Client: The target is small ribosomal subunit protein uS9: MERIHATGRRKKSIARLFISKGKSEININSKSFEEYFPTAVSQFKLLQPLNLTNNLDQYSININVVGGGVNGQVEAIRLALAKALCVLNEENRKILKPDGLLTRDSRNVERKKYGRKKARKKFQFSKR

The starting binder is: HELKEVLIAIAKQLIRLAPDEESREEFRRVLRKIKGSSPDDYYDIVRELASMLIRAAESDKNAGLIKFQLKILLRILEELRQ

Predicted structure:
């Protein structure tokens, strides 16, 4: 395999990711990922798909990300990376899907549509 | 809050990849503690997770994944002390 392209979206963030064989590195907007996201939290989230599938330090990964804030960008990249890893090896889906790394969270399940106008005034969240 | 969500994610990953059922139950207990926590609790929770991972690292099963999680937790601890 020479080069795989994947995209991911989270909130207002859009990530385009290219993964290929070669020198092991991860670059984001022409900077190293450590320079672009310096906190441990951001780096953890960014690397989750690679770590879970034992693919750390195996690929050259180049990312262009735009829009949104830090968390949205990290999550958009994480989704794009998870998708790319599934293209590389479909068995990775078994590892990535249960942790929610292959879906955009909740797909706008907020009440953006007219839902149940006569639903109870509020959902009692703590009943369970 | 971003740190609480990361702690939840770490605990869930560790539950799934735990080397034995005893470790898995310990991680489940910690996950419940994280879900009910507030920012004042985070330092102690991160310390507890790190301690559990150090003990688990003696197993060579999933040692690489455990070392990655531990490295992240130790950096978070340092950030919280600042």
């Amino acid at each position: 395999m020479e080069r795989i392209h994947a995209t991911g979206r989270r909130k207002k963030s859009i990530a385009r990711l290219f993964i290929s064989k070669g020198k092991s590195e991860i670059n984001i907007n022409s900077k190293s990922f450590e320079e672009y996201f310096p906190t441990a939290v951001s780096q953890f989230k960014l690397l989750q798909p690679l770590n879970l599938t034992n693919n750390l330090d195996q690929y050259s990964i180049n990312i262009n990300v735009v829009g949104g804030g830090v968390n949205g960008q990290v999550e958009a990249i994480r989704l794009a990376l998870a998708k790319a890893l599934c293209v590389l090896n479909e068995e990775n889906r078994k590892i990535l899907k249960p942790d929610g790394l292959l879906t955009r969270d909740s797909r706008n399940v907020e009440r953006k549509k007219y839902g149940r106008k006569k639903a109870r005034k509020k959902f009692q969240f703590s009943k369970r | 809050h971003e740190l609480k969500e990361v702690l939840i994610a770490i605990a869930k990953q560790l539950i799934r990849l735990a080397p034995d059922e005893e470790s898995r139950e310990e991680f489940r207990r910690v996950l419940r503690k994280i879900k009910g926590s507030s920012p004042d609790d985070y330092y102690d929770i991160v310390r507890e997770l790190a301690s559990m991972l150090i003990r688990a690292a003696e197993s060579d099963k999933n040692a690489g994944l455990i070392k990655f999680q531990l490295k992240i937790l130790l950096r978070i601890l340092e950030e919280l002390r600042q």

All structures and binding effects here are model predictions, not experimental findings.

The first step is p.Leu65Tyr/p.Phe68Tyr, in binder helix 4. Leu65 rests on target Asn51, and Phe68 on target Phe44, Leu47, Asn51 and Leu56. What happens?

Consultant: The pair is predicted to be harmful, and no reliable binding pose emerges. Tyrosine's hydroxyl may suit the largely nonpolar site of Phe68 poorly, though either mutation could be responsible.

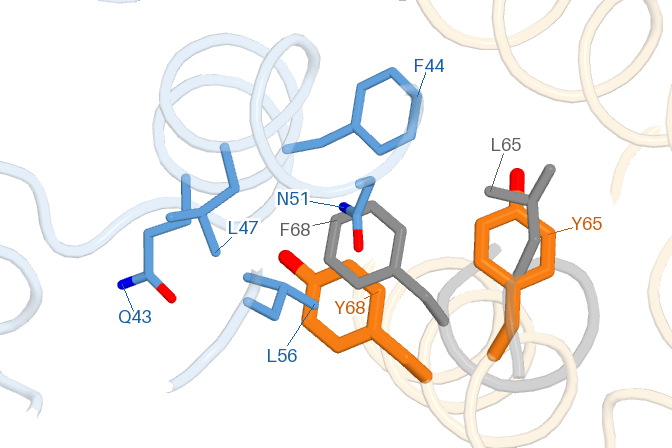
p.Leu65Tyr/p.Phe68Tyr near target Phe44, Leu47, Asn51 and Leu56, with old side chains gray, new ones orange and target residues blue. Each close-up shows one of several predicted models, with close polar atoms joined by dashes; the text follows the consensus of the predictions, so the two can differ.

Client: What about p.Leu65Ser/p.Glu79Gly? Leu65 contacts target Asn51, while Glu79, also in helix 4, grazes target Thr39 and Ala40.

Consultant: This is predicted to be harmless, without a gain, so the parent sequence, our best so far, stays. Ser65 hydrogen-bonds to target Asn51, perhaps offsetting lost packing. Gly79 has no lasting contact, and binder Gln13 leaves target Leu52.

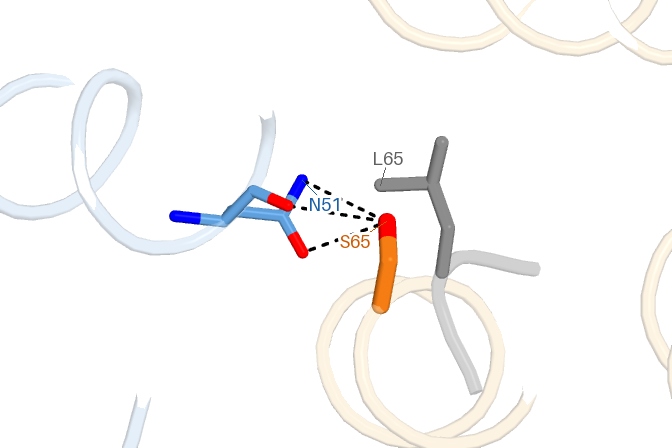
p.Leu65Ser beside target Asn51.

Client: And p.Gln69His/p.Glu79Lys? Gln69 brushes target Phe44 and Asn51, and Glu79 skims target Thr39 and Ala40.

Consultant: It is expected to hurt badly, and the binder cannot be placed with confidence. Such light original contacts don't explain so large an effect.

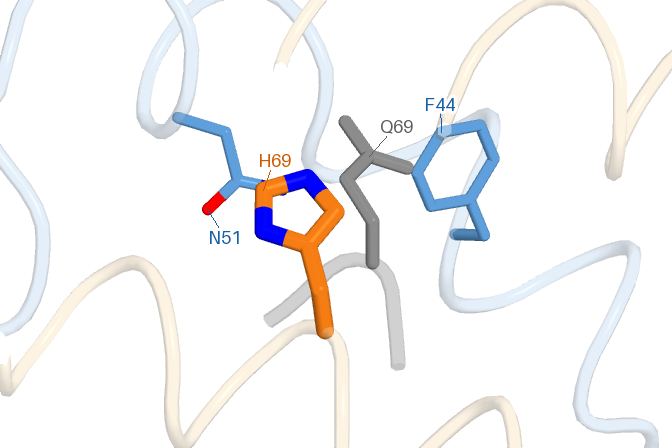
p.Gln69His beside target Phe44 and Asn51.

Client: Next is p.Leu3Tyr/p.Arg75Met. Leu3, in helix 1, just reaches target Val41. Arg75, in helix 4, lies against target Ala40 and hydrogen-bonds to the target's Gln43 and Pro38 backbone.

Consultant: The modelled interaction gets much stronger, and this becomes the parent sequence. Tyr3 settles on target Val41, and Met75 on target Thr39, Ala40 and Gln43. Binder Glu2 also meets target Val41, and binder Lys71 forms a salt bridge with target Glu34. Added packing plausibly outweighs the lost hydrogen bonds, but neither mutation can be credited alone.

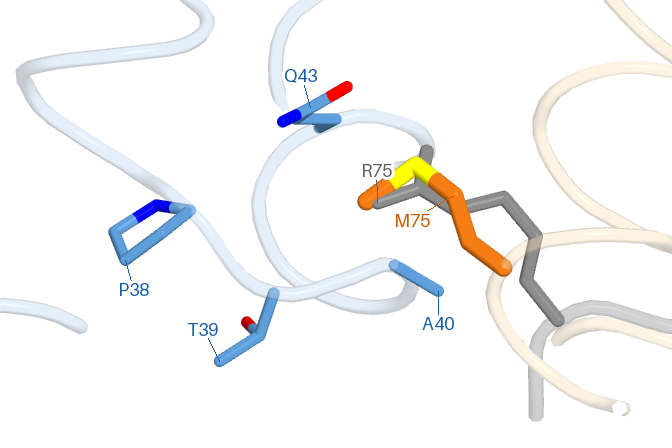
p.Arg75Met among target Pro38, Thr39, Ala40 and Gln43.

Client: How does p.Val6Leu/p.Phe68Ala fare? Val6, in helix 1, touches target Val41 and Phe44, while Phe68 spans target Phe44, Leu47, Asn51 and Leu56.

Consultant: It is predicted to be damaging. Leu6 adds target Ala40 and binder Gln13 reaches target Phe44, but binder Tyr3 loses target Val41, and Ala68 only grazes target Asn51 and Leu56. A methyl group probably cannot fill the space the ring leaves.

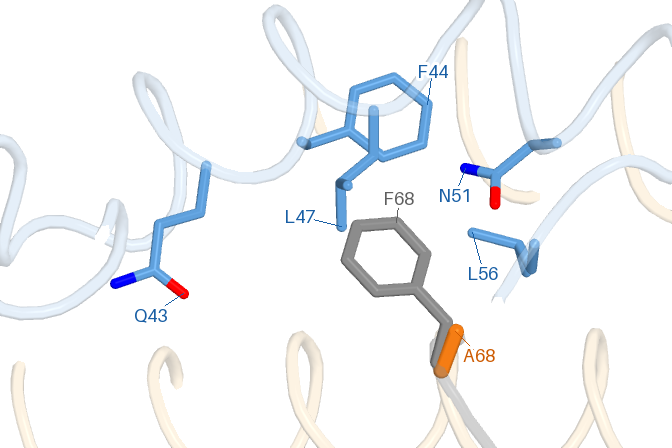
p.Phe68Ala facing target Phe44, Leu47, Asn51 and Leu56.

Client: Consider p.Gly64Ala/p.Leu65Gln. Gly64 lightly touches target Leu56, and Leu65 sits against target Asn51.

Consultant: The pair is predicted to be advantageous and is carried forward. Ala64 brushes target Leu56 and Asp57. Gln65 hydrogen-bonds to the target's Asn51 backbone and rests on its Asn54, while binder Ile72 gains target Ala40. An amide may suit this polar patch, and alanine may steady the helix.

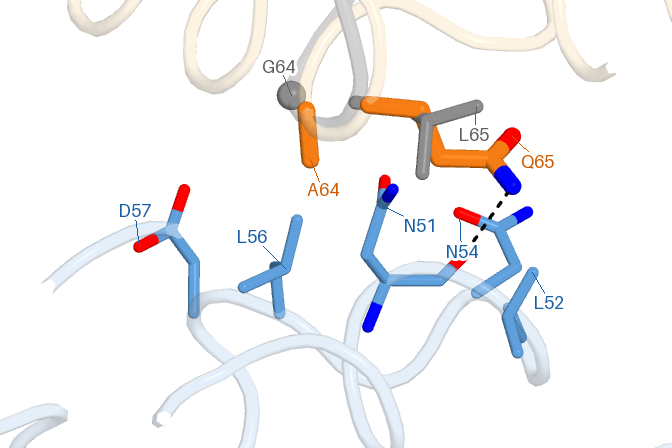
p.Gly64Ala/p.Leu65Gln near target Asn51, Asn54, Leu56 and Asp57.

Client: What of p.Glu2Ala/p.Val6Ile/p.Arg16Phe/p.Ile72Val? Glu2, in a loop, contacts target Val41, and Val6 target Val41 and Phe44. Arg16, in helix 1, skims target Leu52, and Ile72 covers target Ala40, Gln43 and Phe44.

Consultant: The modelled interaction gets weaker. Ala2 and Ile6 keep the same partners, Phe16 finds no stable one, and Val72 retains only target Phe44. Reduced packing may contribute, but four mutations together obscure the cause.

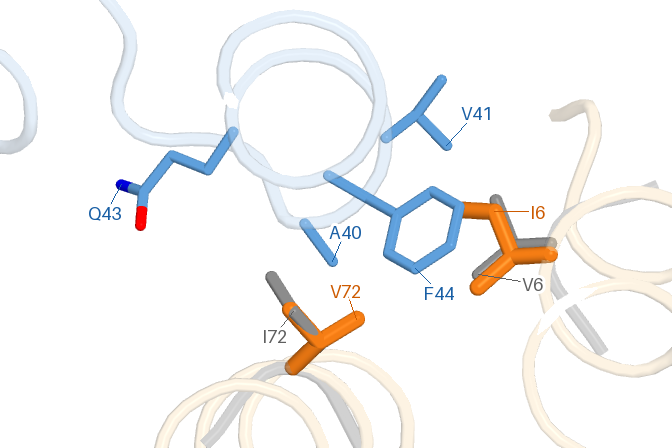
p.Val6Ile/p.Ile72Val near target Ala40, Val41, Gln43 and Phe44.

Client: Then p.Phe68Met/p.Glu79Met? Phe68 nestles among target Phe44, Leu47, Asn51 and Leu56, and Glu79 now hydrogen-bonds to the backbone of target Ala40.

Consultant: This is predicted to be very harmful, with no dependable pose. Flexible methionine may replace a flat ring poorly, and it is a much weaker hydrogen-bond acceptor than glutamate.

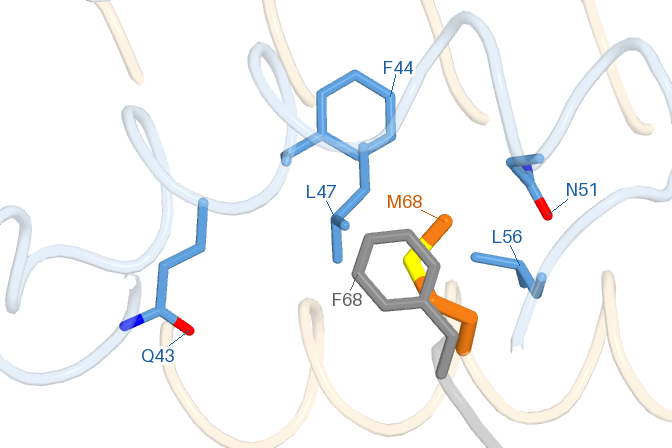
p.Phe68Met facing target Phe44, Leu47, Asn51 and Leu56.

Client: Take p.Ala64Leu/p.Gln69Glu/p.Lys71Tyr/p.Glu79Asp. Ala64 grazes target Leu56 and Asp57, and Gln69 target Asn51. Lys71 pairs with target Glu34, and Glu79 bonds to the target's Ala40 backbone.

Consultant: These are expected to hurt greatly. Leu64 sits more snugly on the same partners, Glu69 hydrogen-bonds to target Asn51, binder Gln65 packs there too, and binder Arg16 pairs with target Asp99. However, Tyr71 merely brushes target Gln43, Asp79 disengages, and binder Ile72 and Met75 lose target Ala40 and Gln43, respectively. Losing the salt bridge, backbone bond and packing probably outweighs the gains.

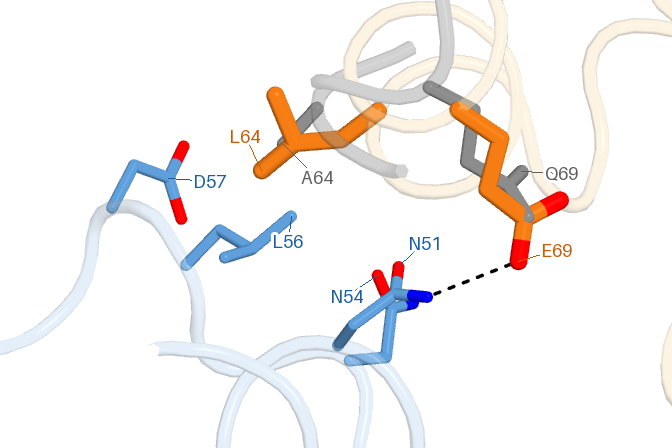
p.Ala64Leu/p.Gln69Glu near target Asn51, Asn54, Leu56 and Asp57.

Client: And p.Val6Thr/p.Glu48Leu/p.Glu58Phe/p.Lys67Arg? Val6 lies on target Val41 and Phe44. Binder Glu48 in helix 3, Glu58 in a loop and Lys67 in helix 4 have no regular target partner.

Consultant: The set is predicted to be helpful and enters the parent sequence. Thr6 keeps only target Phe44, while Leu48 and Phe58 stay off the interface. Arg67 forms a salt bridge with target Asp57, as binder Arg16 does with target Asp99, and binder Lys61 gains a backbone hydrogen bond with target Asn54. Arginine's reach may matter, though it is not tested alone.

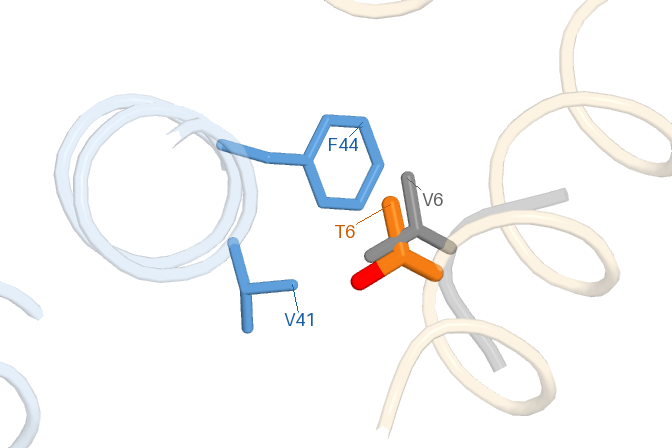
p.Val6Thr beside target Val41 and Phe44.

Client: What follows from p.Phe68Tyr/p.Ile72Glu? Phe68 contacts target Phe44, Leu47, Asn51 and Leu56, and Ile72 target Gln43 and Phe44.

Consultant: The step is predicted to be severely damaging, and the bound arrangement is uncertain. Burying a hydroxyl and a charge near target Phe44 would likely cost favorable interactions with water.

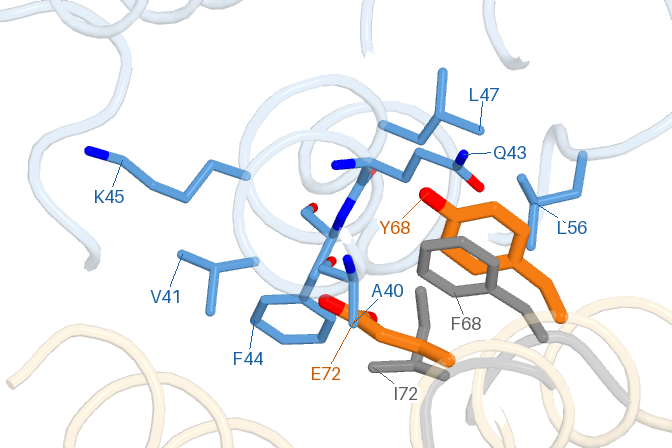
p.Phe68Tyr/p.Ile72Glu laid onto the parent sequence's pose, near target Gln43, Phe44, Leu47 and Leu56.

Client: How about p.Gln65Asn/p.Glu79Lys? Gln65 bonds to the target's Asn51 backbone and leans on its Asn54. Glu79 bonds to the target's Ala40 backbone.

Consultant: Here the modelled interaction weakens. Asn65 keeps those contacts and adds a hydrogen bond to target Asn54, but Lys79 has no stable partner. Lysine's charged side chain cannot accept a backbone hydrogen bond, making it the likelier cause.

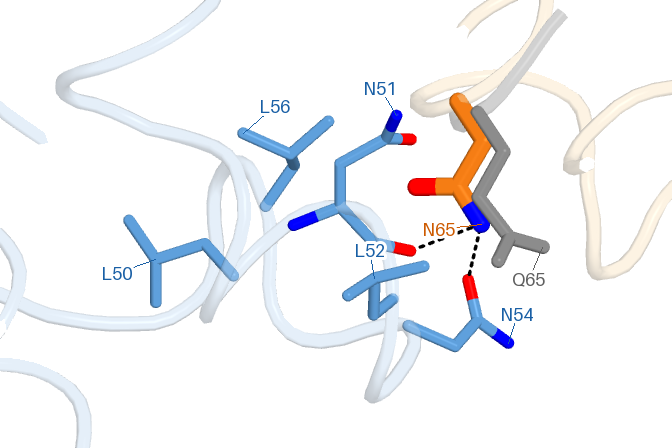
p.Gln65Asn near target Asn51, Leu52 and Asn54.

Client: Next comes p.Thr6Val/p.Ile72Val. Thr6 touches target Phe44, and Ile72 target Gln43 and Phe44.

Consultant: This is predicted to be tolerated, with little change, so the parent sequence stays. Val6 and binder Glu2 regain target Val41, while Val72 loses target Gln43. The effects may cancel, or both may be small.

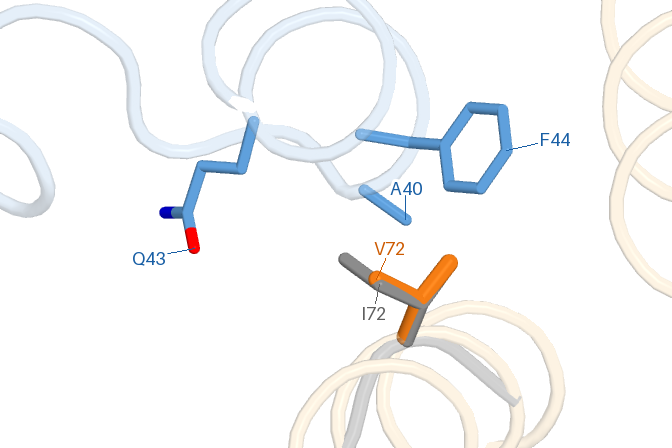
p.Ile72Val near target Ala40, Gln43 and Phe44.

Client: And p.Ile72Val/p.Met75Trp? Ile72 meets target Gln43 and Phe44, and Met75 lies across target Thr39, Ala40 and Gln43.

Consultant: The modelled interaction gets far weaker. Val72 keeps only target Phe44, Trp75 adds target Pro38, and binder Arg67 loses its bridge to target Asp57. Since Val72 is tolerated in the previous step, albeit alongside Val6, suspicion falls on tryptophan, whose bulk may shift the helix.

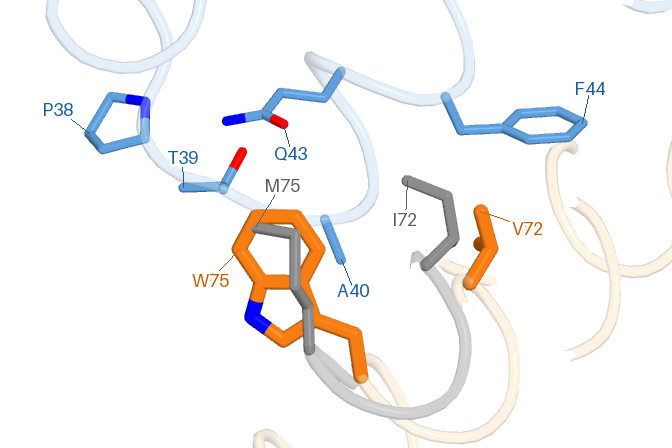
p.Ile72Val/p.Met75Trp among target Pro38, Thr39, Ala40, Gln43 and Phe44.

Client: Consider p.Arg16Tyr/p.Gln65Thr/p.Gln69Met/p.Ile76Tyr. Arg16 pairs with target Asp99, Gln65 engages target Asn51 and Asn54, Gln69 now hydrogen-bonds to target Asn51, and Ile76 rests on target Ala40.

Consultant: Together they are predicted to be very harmful. Tyr16 loses the salt bridge, Thr65 bonds only to target Asn54, Met69 scarcely reaches target Asn51, and Tyr76 stays on target Ala40. Binder Glu2 gains target Val41 and binder Gln13 bonds to target Asn51, apparently too little to replace the lost polar links.

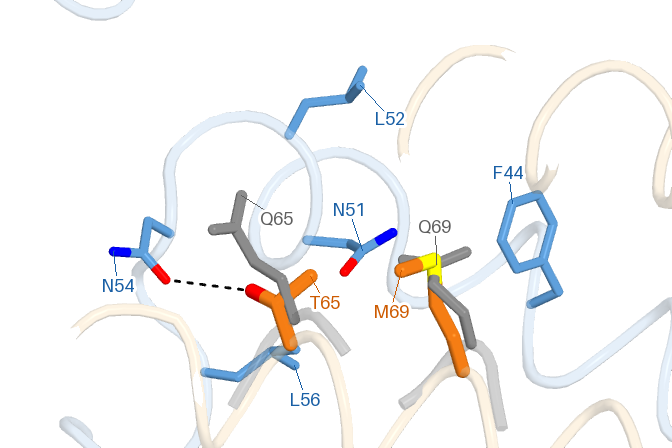
p.Gln65Thr/p.Gln69Met near target Phe44, Asn51 and Asn54.

Client: What about p.Arg16Lys/p.Arg67Tyr/p.Phe68Met/p.Glu79Leu? The arginines pair with target Asp99 and Asp57, Phe68 occupies the patch around target Phe44 and Leu47, and Glu79 bonds to the target's Ala40 backbone.

Consultant: This is expected to hurt severely, and no trustworthy pose results. Removing the ring, a positive charge and a hydrogen-bond acceptor at once could explain it, though their shares are unknown.

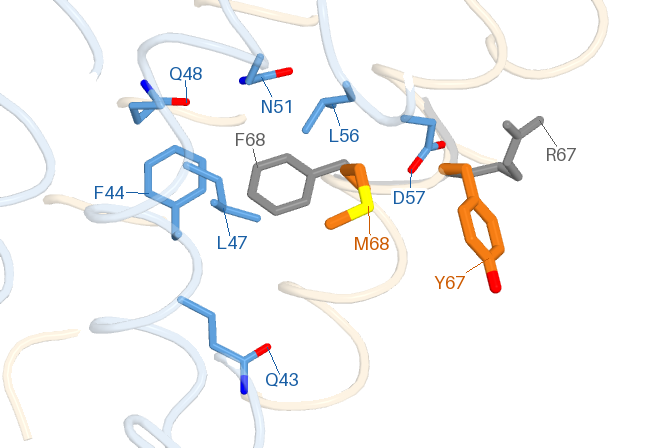
p.Arg67Tyr/p.Phe68Met laid onto the parent sequence's pose, near target Phe44, Leu47, Leu56 and Asp57.

Client: Then p.Arg16Val/p.Ala64His/p.Ile76Trp/p.Glu79Leu? Arg16 bridges to target Asp99, Ala64 skims target Leu56 and Asp57, and Ile76 and Glu79 both engage target Ala40.

Consultant: The combination is predicted to be highly damaging, leaving the binder's placement unresolved. Valine and leucine cannot supply the former polar bonds, and the new rings may crowd the interface.

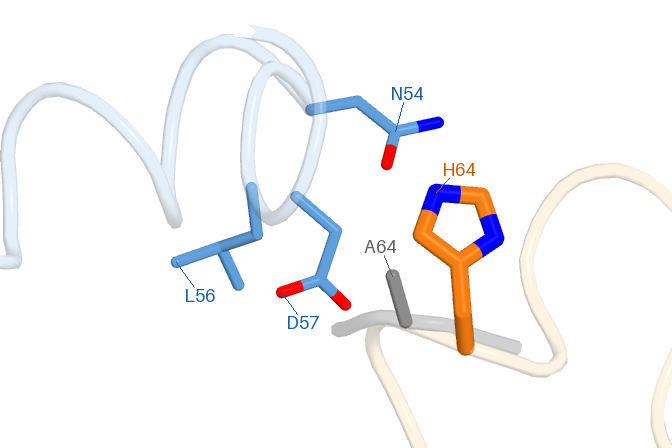
p.Ala64His laid onto the parent sequence's pose, near target Asn54, Leu56 and Asp57.

Client: How does p.Arg29Glu/p.Lys71Arg do? Arg29, in helix 2, has no consistent target contact, and Lys71 pairs with target Glu34.

Consultant: It is predicted to be harmless but no better, and is not kept. Glu29 stays unengaged, while Arg71 preserves the salt bridge and adds a hydrogen bond to target Gln43. Either positive side chain seems to serve.

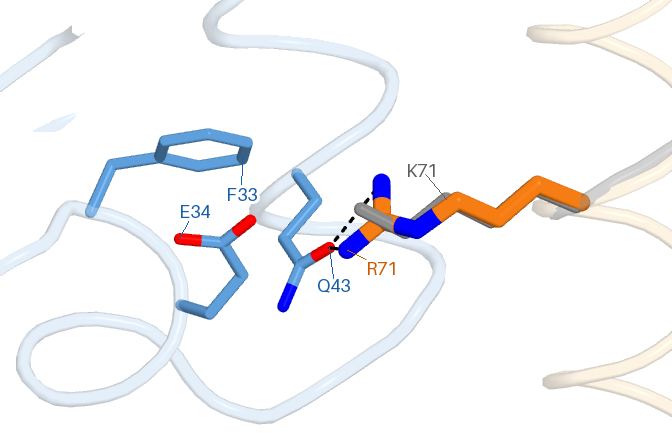
p.Lys71Arg near target Phe33, Glu34 and Gln43.

Client: And p.Thr6Val/p.Gln69Asn? Thr6 sits on target Phe44, and Gln69 hydrogen-bonds to target Asn51.

Consultant: The modelled interaction is about unchanged, so the parent sequence stands. Val6 and binder Glu2 pick up target Val41, and Asn69 keeps the hydrogen bond, suggesting that a shorter amide suffices.

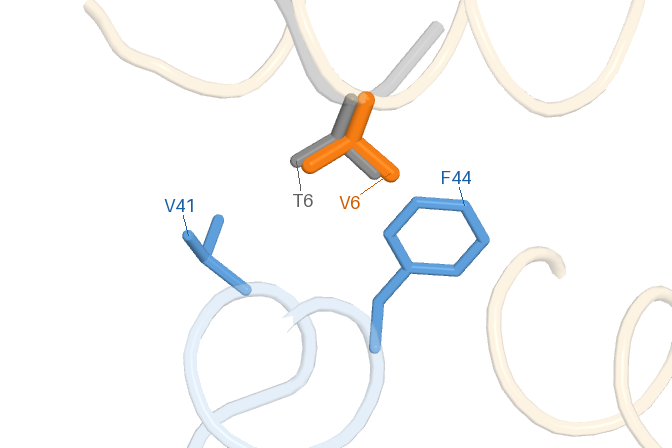
p.Thr6Val beside target Val41 and Phe44.

Client: Which design comes out best overall?

Consultant: The one carrying p.Leu3Tyr/p.Val6Thr/p.Glu48Leu/p.Glu58Phe/p.Gly64Ala/p.Leu65Gln/p.Lys67Arg/p.Arg75Met. It is predicted to be far better than the start, with a confidently modelled interface: HEYKETLIAIAKQLIRLAPDEESREEFRRVLRKIKGSSPDDYYDIVRLLASMLIRAAFSDKNAAQIRFQLKILLMILEELRQ

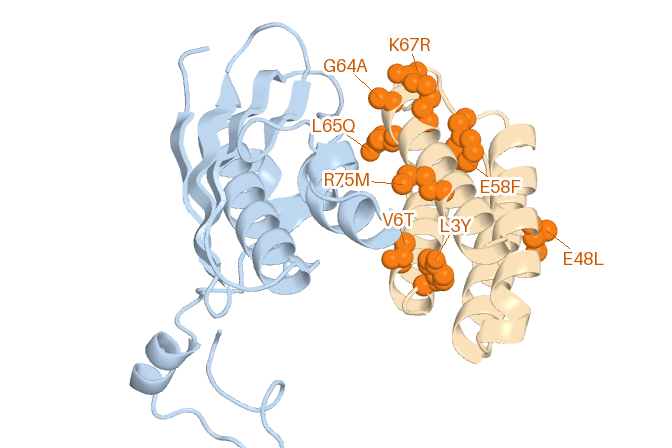
The whole final complex, with the target pale blue, the binder pale orange and side chains that differ from the start as orange spheres.

Client: So what does this target want from a binder?

Consultant: The predictions favor a nonpolar center around target Phe44, covered by binder Thr6, Ala9 and Ile10 from helix 1 and Phe68 and Ile72 from helix 4. Valine appears to serve as well as threonine at position 6. Binder Tyr3 extends the packing to target Val41, and binder Met75 and Ile76 to the region around target Ala40.

Around that center, they favor matched polar groups: positive side chains at binder positions 16, 67 and 71 for target Asp99, Asp57 and Glu34, amides at 65 and 69 for target Asn51, and glutamate at 79 for the target's Ala40 backbone, although glycine is tolerated there before that bond appears.

They disfavor replacing binder Phe68, putting a charge at 72, adding bulk at 64, 75 or 76, and giving up the salt bridges. These warnings are inferences from combined mutations, and they suggest that a new contact is worth little if it displaces the existing packing and charge pairs.